Designing a minibinder against Cas5

The starting design is a 65-residue minibinder that lays its second strand alongside a strand of the CRISPR-associated protein Cas5 and rests its second helix on a neighboring hydrophobic patch. Every structure and binding outcome here is a prediction from modeled complexes, not a measurement.

Target sequence: MKVCIMEAFQFEIEGNWGHFKKPETNNNPLSHDIITKTALIGLVGAVLGIERTEMKGLFPVLSKDLLYSVKVVKPVKKISYGFISKEANNPTGKGSRKSFEFLKSPAFAIILSLYEEYAEKQSQKLFFEFKKSIFEECAIYTPILGWHNCPANLYYKSSGKIVGKGSDEFETNYFFSAKNHIPTPIDINGAFRVGFDRLPTYQNDDFWNCPDKYTDMIYLDSGQTLKVNGEYYVYEGMDISSHSIVEKCYMI

Starting binder: MAYTPEELFDALKSVEGLDTSGVRLVRDDDDDDDYANYIETSSSKVLEVLFQLYAKFAGERELSQ

Predicted complex (target, then binder):
Amino acid sequence: MKVCIMEAFQFEIEGNWGHFKKPETNNNPLSHDIITKTALIGLVGAVLGIERTEMKGLFPVLSKDLLYSVKVVKPVKKISYGFISKEANNPTGKGSRKSFEFLKSPAFAIILSLYEEYAEKQSQKLFFEFKKSIFEECAIYTPILGWHNCPANLYYKSSGKIVGKGSDEFETNYFFSAKNHIPTPIDINGAFRVGFDRLPTYQNDDFWNCPDKYTDMIYLDSGQTLKVNGEYYVYEGMDISSHSIVEKCYMI
Amino acid sequence: MAYTPEELFDALKSVEGLDTSGVRLVRDDDDDDDYANYIETSSSKVLEVLFQLYAKFAGERELSQ
Repeated sequence: MKVCIMEAFQFEIEGNWGHFKKPETNNNPLSHDIITKTALIGLVGAVLGIERTEMKGLFPVLSKDLLYSVKVVKPVKKISYGFISKEANNPTGKGSRKSFEFLKSPAFAIILSLYEEYAEKQSQKLFFEFKKSIFEECAIYTPILGWHNCPANLYYKSSGKIVGKGSDEFETNYFFSAKNHIPTPIDINGAFRVGFDRLPTYQNDDFWNCPDKYTDMIYLDSGQTLKVNGEYYVYEGMDISSHSIVEKCYMI
Repeated sequence: MAYTPEELFDALKSVEGLDTSGVRLVRDDDDDDDYANYIETSSSKVLEVLFQLYAKFAGERELSQ
């Protein structure tokens, strides 16, 4: 295992609804199954009260300087909500049917890390301010699960560091990549549930365009673990009760 | 080309010699949306093939970009 030291902390986010818009969807917006790096960067902005125009330039910077991992705390559930949208260019005067895909009662546990070797000073400042704000429960703007009508609750869980990384066999309940972590052999006991999500890993400063980079990820249903072979980071932290937390997880 | 659980399930059924009889598409009972959120299986072999299929499609997507 290679020594790797990066600042990190662990928090949970949940709410009644979530919407992590798949950027290629226009008339019937679909949501990602799990929280995206883009949404996490937006959350940093909301918690710290960063105005939209300033935030626009921070997306590419924070995309490069932050790493995250996520596990599902409650089962992923989606619902389509239908409504009538009336647009000025509709020749019949009637609205068109639109539907939004929402996550129902989403809940995620997140390990967020500063890629300190290459992180700009601004990213370092924002990371530590964000961590402090979650610990003190002091968000400036309402925290959200991707969309402004999806308010979120934030729960500080632990603080620590990424202390190493490896590329071998590890057991995890955090997400992992399709390309780097295909487990062979697999050994499961009983019914096992998996989901798949193509997640953005870099968001440019043109907020109306698609993110530039993606990774194809596999995630596990709540409460499940799997032994996989591939790249991982080692998170060592301490919760509020001074209990040690050790997690092995892939981060993007 | 990202695959939905439905598309991956269909691809699994096309694999010669693979017993997919116990594989389920899991749907939310309270949702009028037909879309599955998970693939469920009790078979380690099925899960291994499923991950290999998904990795293959991810690799093809990168080459086409």

Binder Ile39 and Thr41 form backbone hydrogen bonds with target Val194 and Phe192, while binder Leu8, Leu50, Phe51 and Tyr54 gather around target Phe196. Each round is compared with the baseline, the best design so far. Substitutions are always in the binder, and the residues they contact belong to Cas5.

Round 1 tries Glu48Arg, Leu50Phe and Arg61Glu. In the second helix, Glu48 touches Ile186, Leu50 touches Phe196, and Arg61 forms a salt bridge with Asp216 beside Arg198. The predicted call on binding is unfavorable. Phe50 adds contact with Val194 and Glu61 finds the Tyr214 backbone, but the charge reversal removes the salt bridge, a plausible cost.

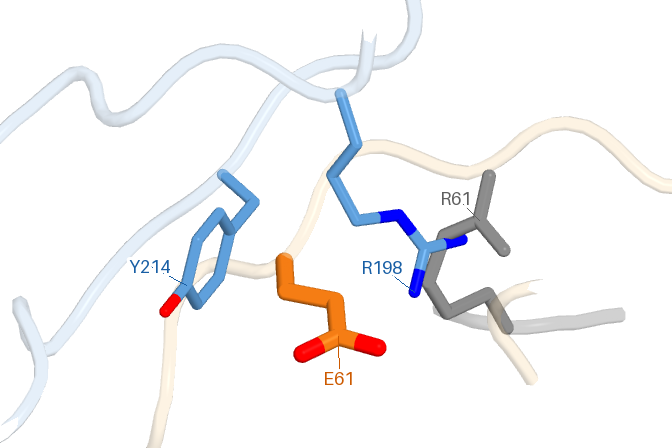
Arg61Glu near Cas5 Arg198 and Tyr214, with the old binder overlaid on the new pose and the old side chain gray, the new one orange and target residues blue. Here and below, any dashes link polar atoms that lie close in one sampled model; the discussion ignores those that don't recur across predictions.

Round 2 combines Ser44Leu, Glu48Phe, Leu50Tyr and Arg61Tyr, revisiting those positions along with Ser44, which hydrogen-bonds to the backbone of Ile186 and Ile188. The bottom line is much poorer predicted binding. No reliable pose emerges, so the cause is uncertain, though leucine cannot make serine's side-chain hydrogen bonds.

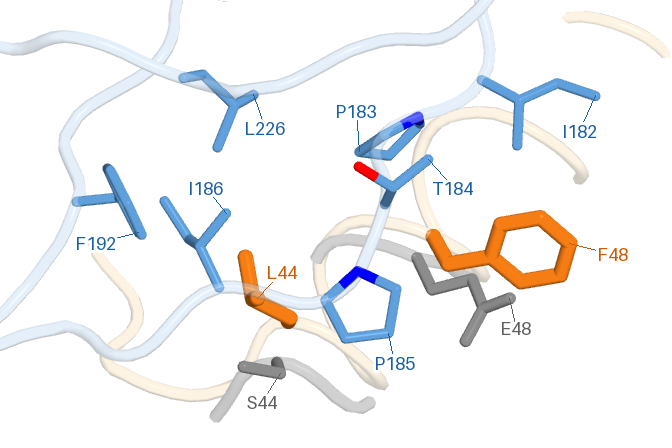
Ser44Leu and Glu48Phe near Cas5 Pro183, Pro185 and Ile186.

Round 3 brings Ala2Gln, Val26Ile, Ser43Lys and Arg61His. Ala2 touches Arg198, Val26 touches Arg193, Ser43 grazes Ile188, and Arg61 pairs with Asp216. For this binder, the set is expected to hinder binding. Gln2 loses steady contact, and His61 hydrogen-bonds to Arg198 but gives up the salt bridge. Either loss could contribute.

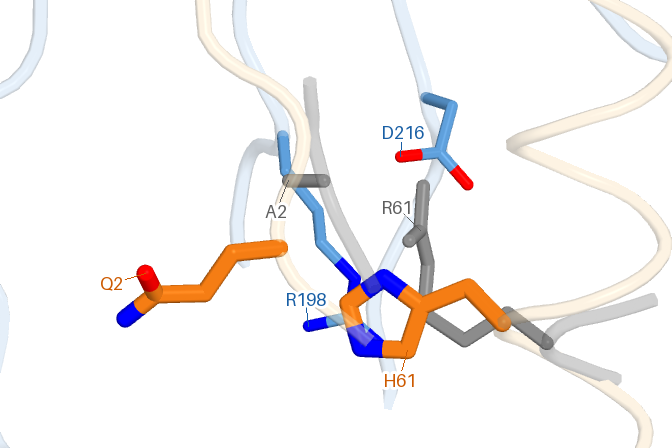
Arg61His and Ala2Gln near Cas5 Arg198 and Asp216.

Round 4 makes the substitutions Ser42Thr, Ser44Asp, Ala58Val and Glu62Asp. Ser42 skims the loop around Gly190, Ser44 bonds to that loop's backbone, Ala58 touches Asp216, and Glu62 pairs with Lys179. The predicted outcome is an improvement, and all four enter the baseline. Thr42 settles against Gly190 and Ala191, Val58 reaches Lys179, and Asp62 keeps the salt bridge. Asp44 hydrogen-bonds to the backbone of Asp187 and Ile188. A short carboxylate suits exposed backbone NH groups, perhaps offsetting repulsion from Asp187.

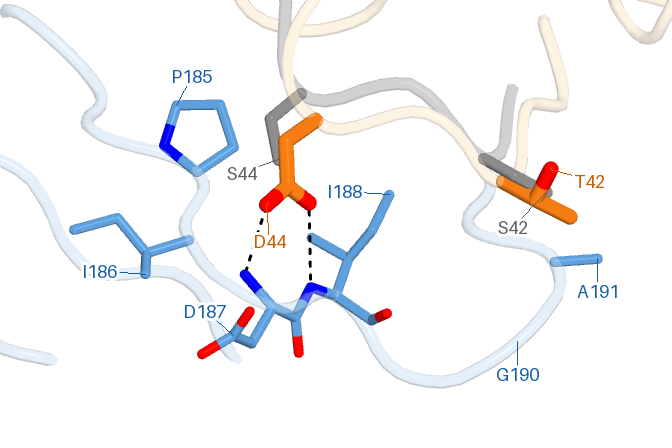
Ser44Asp and Ser42Thr near Cas5 Asp187, Ile188, Gly190 and Ala191.

Round 5 pairs Thr41Phe, at a strand position bonded to Phe192, with the reversions Asp44Ser, Val58Ala and Asp62Glu at the contacts just described. Evaluated for binding, the set is predicted to be unfavorable. Phe41 adds hydrophobic contact with Ile188, Phe192 and Val194, but Ala58 and Glu62 lose Lys179, and Ser44 bonds only to Ile186. Those losses may outweigh the added packing.

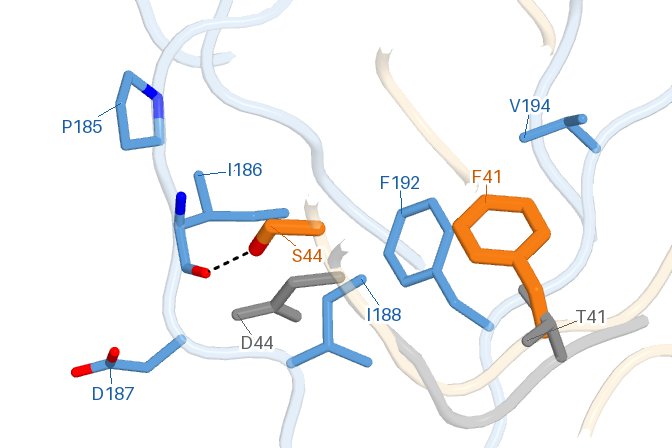
Thr41Phe and Asp44Ser near Cas5 Ile186, Ile188, Phe192 and Val194.

Round 6 tests Arg24Leu, Leu50Asn and Tyr54Lys. Arg24 lies near the like-charged Arg193, Leu50 touches Phe196, and Tyr54 rests on Ala178, Phe196 and Ile218. In sum, modeled binding is far poorer. The binder cannot be placed with confidence, possibly because polar side chains now face a hydrophobic patch.

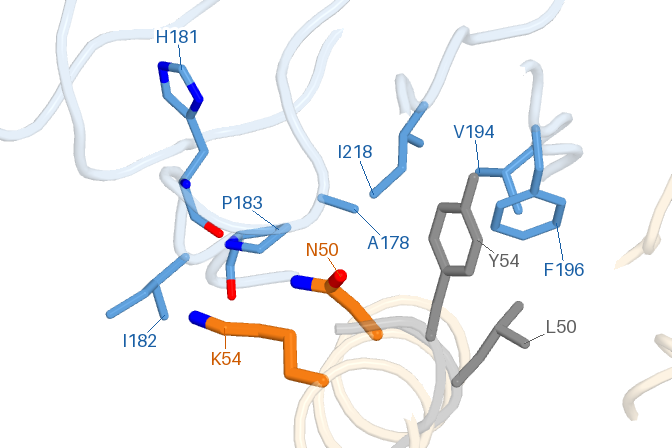
Tyr54Lys and Leu50Asn near Cas5 Phe196 and Ile218, laid onto the baseline pose.

Round 7 introduces Leu8Ala, Ile39Ala, Glu40Gln and Leu50Ile. Both leucines and Ile39 touch Phe196, while Glu40 forms a salt bridge with Arg193. These substitutions are predicted to hinder binding severely. The pose is unresolved, but thinning the cover over Phe196 and neutralizing Glu40 are both plausible causes.

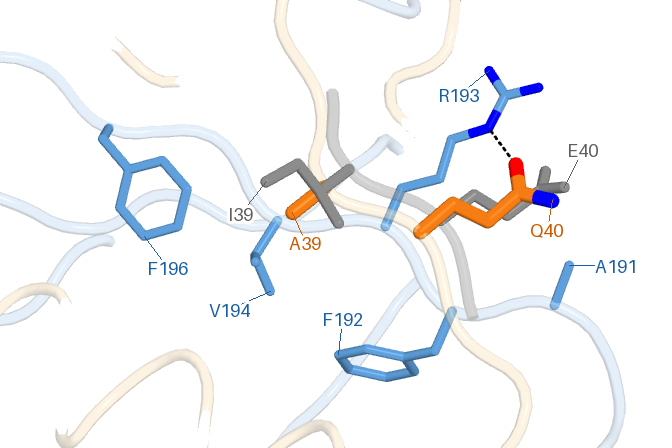
Glu40Gln and Ile39Ala near Cas5 Arg193 and Phe196.

Round 8 makes the changes Ala2Gly, Asp34Lys, Asn37Val and Phe51Leu. Ala2 touches Arg198, Asp34 has no steady partner, Asn37 contacts Val76, Lys78 and Tyr219, and Phe51 sits in the hydrophobic patch. The computed outcome is an improvement, and all four are kept. Lys34 reaches Lys78 and Ile79, Val37 lies against Val76 and Lys78, and Leu51 meets Pro183, Phe196 and Ile218. Tyr54 also gains a hydrogen bond to the Met217 backbone, perhaps because the smaller leucine lets the helix settle.

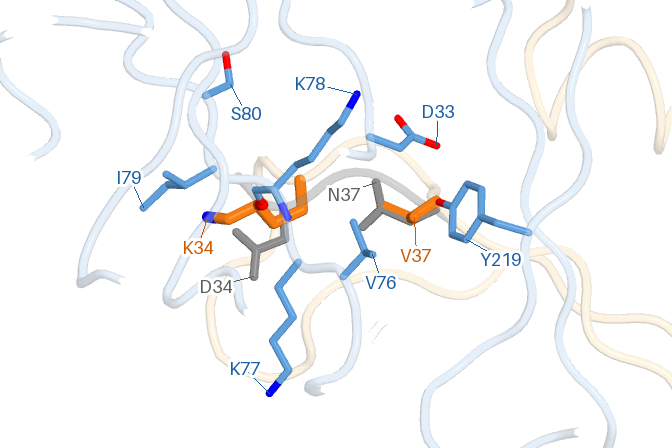
Asn37Val and Asp34Lys near Cas5 Val76, Lys78 and Ile79.

Round 9 evaluates Val37Asn, Thr41Phe, Ser43Asp and Tyr54Phe. Val37 touches Val76 and Lys78, Thr41 pairs with Phe192, Ser43 grazes Ile188, and Tyr54 bonds to Met217. The predicted call is strongly unfavorable. Phe41 again adds packing, but Asn37 retains only a hydrogen bond to Val76, and Phe54 loses the Met217 bond. The missing hydroxyl may explain part of the drop.

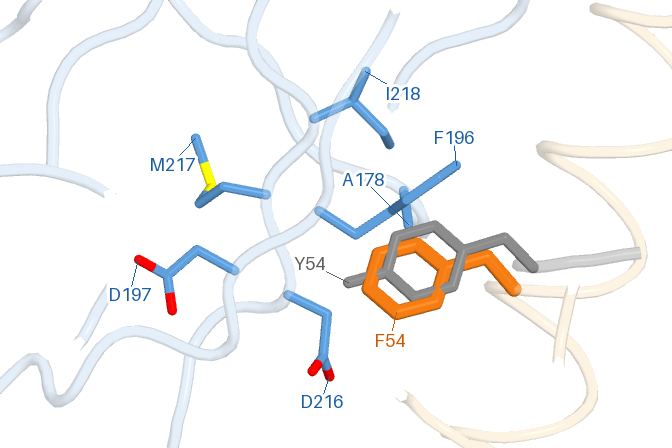
Tyr54Phe near Cas5 Phe196, Met217 and Ile218.

Round 10 tries Tyr38Met, Ile39Val, Arg61Leu and Asp62Lys. Tyr38 lies across Arg193, Val194 and Tyr219 and hydrogen-bonds to Val76 and Asp221. Ile39 touches Phe196, while Arg61 and Asp62 pair with Asp216 and Lys179. The net result is poorer predicted binding. Met38 keeps much of the packing without the hydrogen bonds, Val39 falls short of Phe196, and both salt bridges vanish, so the cost may be shared.

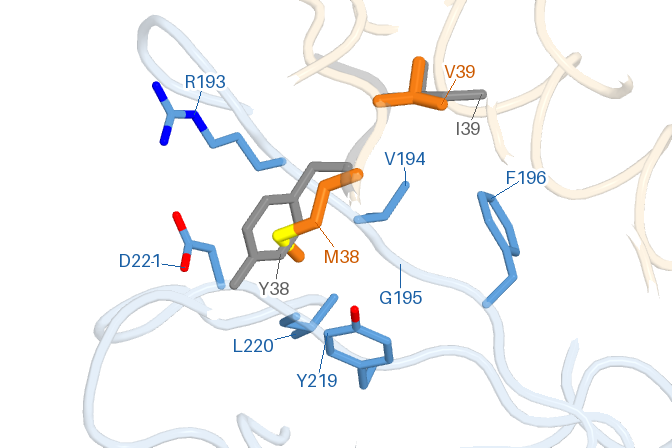
Tyr38Met and Ile39Val near Cas5 Arg193, Phe196 and Asp221.

Round 11 alters the binder's acidic loop with Asp28Ser, Asp32Pro and Tyr35Pro. Asp28 pairs with Lys104, Asp32 has no steady partner, and Tyr35 brushes Ser80 and Glu101. The trio is expected to help binding and is carried forward. Ser28 lies against Lys77 and hydrogen-bonds to the Lys78 backbone, while binder Asp29 gains salt bridges with Lys77 and Lys104. The prolines make little contact but may stiffen the loop in a useful shape.

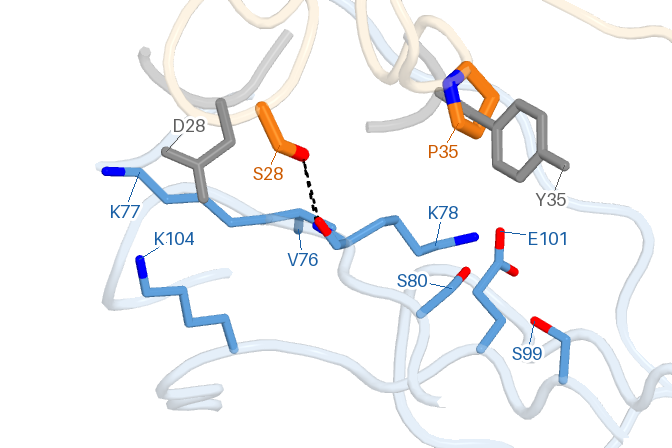
Asp28Ser and Tyr35Pro near Cas5 Lys77, Lys78, Glu101 and Lys104.

Round 12 applies Leu8Tyr, Asp29Ala, Asp44Met and Glu48Asp. Leu8 touches Phe196, Asp29 holds those lysines, Asp44 bonds to Ile188, and Glu48 grazes Pro183. The modeled outcome is a steep decline. Tyr8 still meets Phe196, but Ala29 loses its salt bridges, and Met44 touches Pro185 and Ile186 without hydrogen bonding. Losing polar anchors on separate parts of the site is the likely reason.

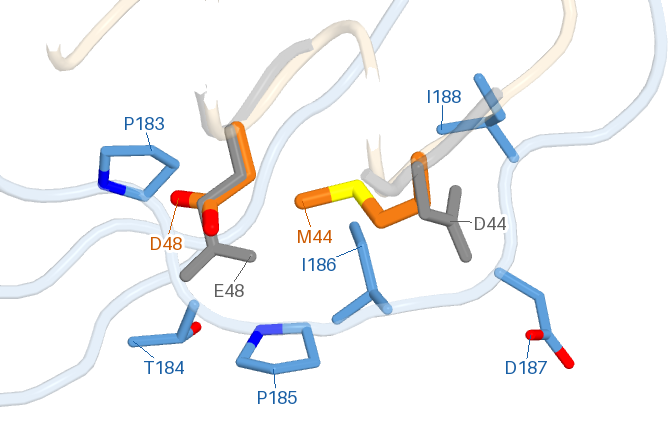
Asp44Met and Glu48Asp near Cas5 Pro183, Ile186 and Ile188.

Round 13 assesses Lys34Ser, Thr41Pro and Tyr54Phe. Lys34 now only brushes Lys78 and Ile79, while Thr41 and Tyr54 bond to the backbone of Phe192 and Met217. The prediction is unfavorable. Pro41 touches Ile188 and Phe192 but, lacking a backbone NH, loses the strand pairing there. Phe54 again gives up Met217, and both losses probably matter.

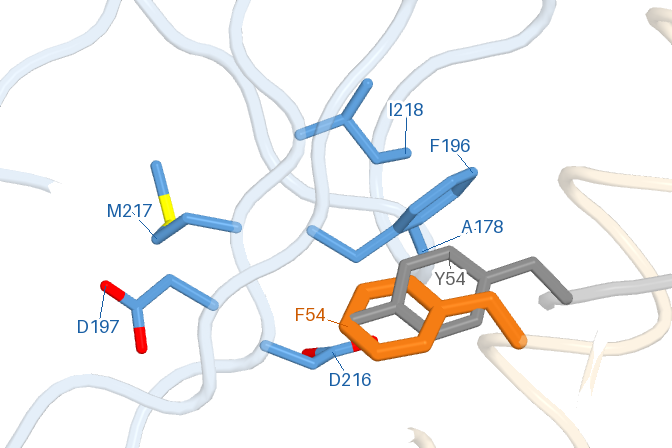
Tyr54Phe near Cas5 Ala178, Asp216 and Met217.

Round 14 combines Leu8Ile, Tyr38Met, Glu40Thr and Tyr54Phe. The existing side chains engage Phe196, Asp221, Arg193 and Met217, respectively. The bottom line is far poorer predicted binding. No dependable pose results, perhaps because both tyrosine hydroxyls and the charge facing Arg193 disappear together.

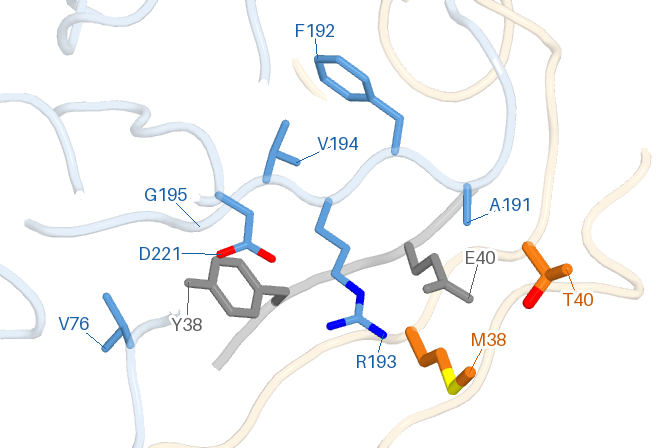
Tyr38Met and Glu40Thr near Cas5 Val76, Arg193 and Asp221, laid onto the baseline pose.

Round 15 brings Leu8Thr, Asp29Trp, Glu40Asp and Asp44Tyr. Leu8 covers Phe196, and the acids engage Lys77 and Lys104, Arg193, and the Ile188 backbone, in that order. For this binder, the set is predicted to hinder binding greatly, leaving its placement uncertain. Aromatic rings probably replace carboxylates poorly, and Asp40 keeps the charge but may lack the reach.

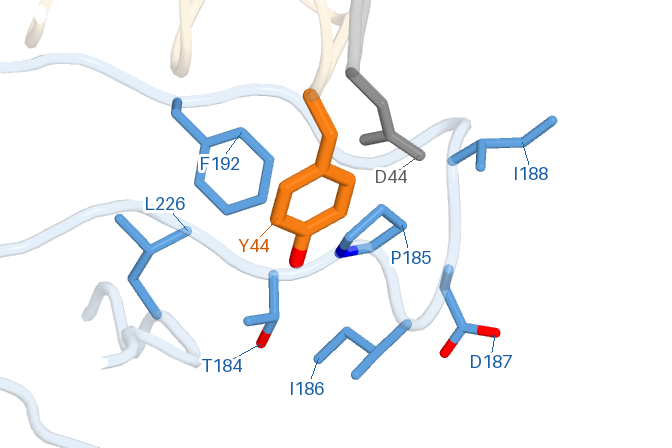
Asp44Tyr near Cas5 Ile186, Asp187 and Ile188.

Round 16 makes the substitutions Met1Val, Thr42Leu, Leu50Ile and Arg61Met. Met1 grazes Arg198, Thr42 rests on Gly190 and Ala191, Leu50 touches Phe196, and Arg61 pairs with Asp216. The computed outcome is a large decline. Without a trustworthy pose, crowding at position 42 and the loss of arginine's charge remain only guesses.

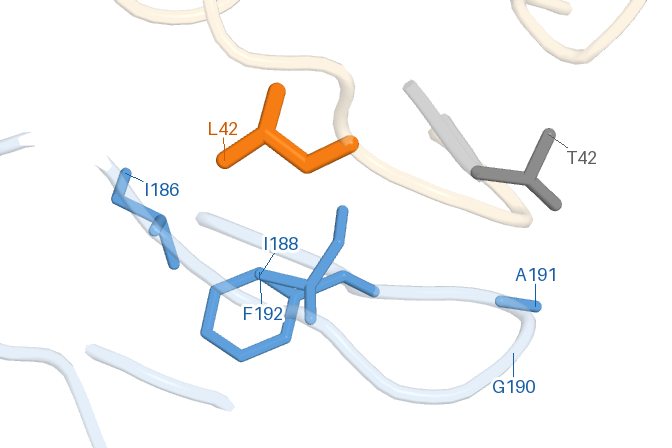
Thr42Leu near Cas5 Gly190 and Ala191, laid onto the baseline pose.

Round 17 evaluates Glu40Leu, Ala55Leu and Asp62Asn. Glu40 and Asp62 pair with Arg193 and Lys179, and Ala55 skims Ala178. The predicted call is strongly unfavorable. The model finds no clear placement, plausibly because neither target charge retains its acidic partner.

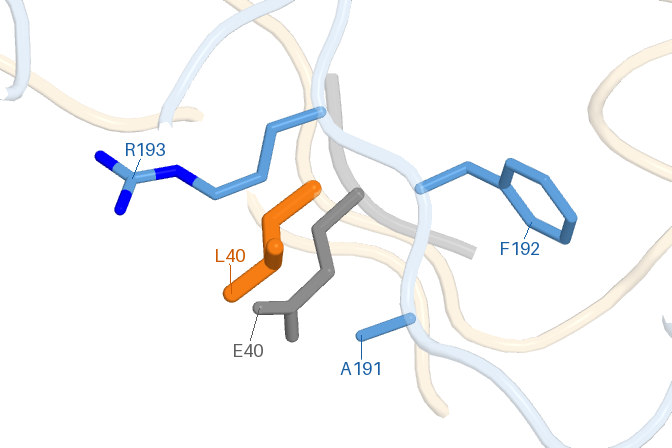
Glu40Leu near Cas5 Ala191, Phe192 and Arg193.

Round 18 tries Lys34Arg, Glu40Ile and Glu48Asp. Lys34 and Glu48 lightly touch Lys78 and Pro183, while Glu40 holds Arg193. The upshot is much poorer predicted binding, with no credible pose. Because the other substitutions are conservative and peripheral, suspicion falls on Glu40Ile, although it is not tested alone.

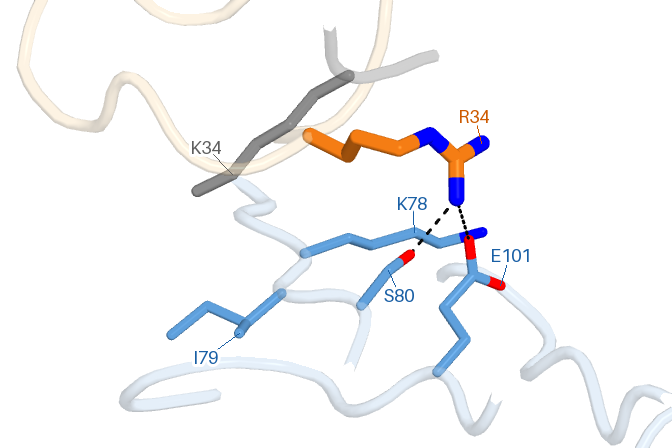
Lys34Arg near Cas5 Lys78, Ile79 and Glu101.

The best design overall comes from round 11 and carries the substitutions of rounds 4, 8 and 11. Its modeled interface is confident, and its predicted binding is far better than the starting design's.

Final binder: MGYTPEELFDALKSVEGLDTSGVRLVRSDDDPDKPAVYIETTSDKVLEVLLQLYAKFVGERDLSQ

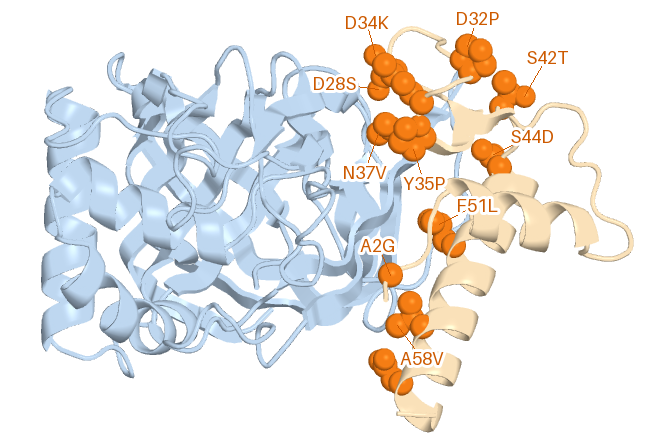
The final complex, with Cas5 pale blue, the binder pale orange and side chains that differ from the start as orange spheres.

Since substitutions always came in groups, the lessons for single positions are inferences. The predictions favor a binder strand that pairs with target Phe192 and Val194, carrying Tyr38 to bond with Val76 and Asp221, and Glu40 to meet Arg193. Every variant replacing Glu40, even with aspartate, is predicted to bind far worse. The hydrophobic patch around target Phe196 and Ile218 suits binder Leu8, Ile39, Leu47, Leu50 and Leu51, along with Tyr54, whose hydroxyl can reach the Met217 backbone.

Around that core, the predictions favor compact binder residues, Thr42 and Asp44, against the target loop from Ile186 to Ala191. They also favor complementary charges: binder Asp29 for Lys77 and Lys104, Arg61 for Asp216, and Asp62 for Lys179. They argue against bulky side chains at binder positions 42 and 44, phenylalanine or proline at 41, small or polar replacements around target Phe196, and trading hydrogen bonds or salt bridges for extra hydrophobic bulk.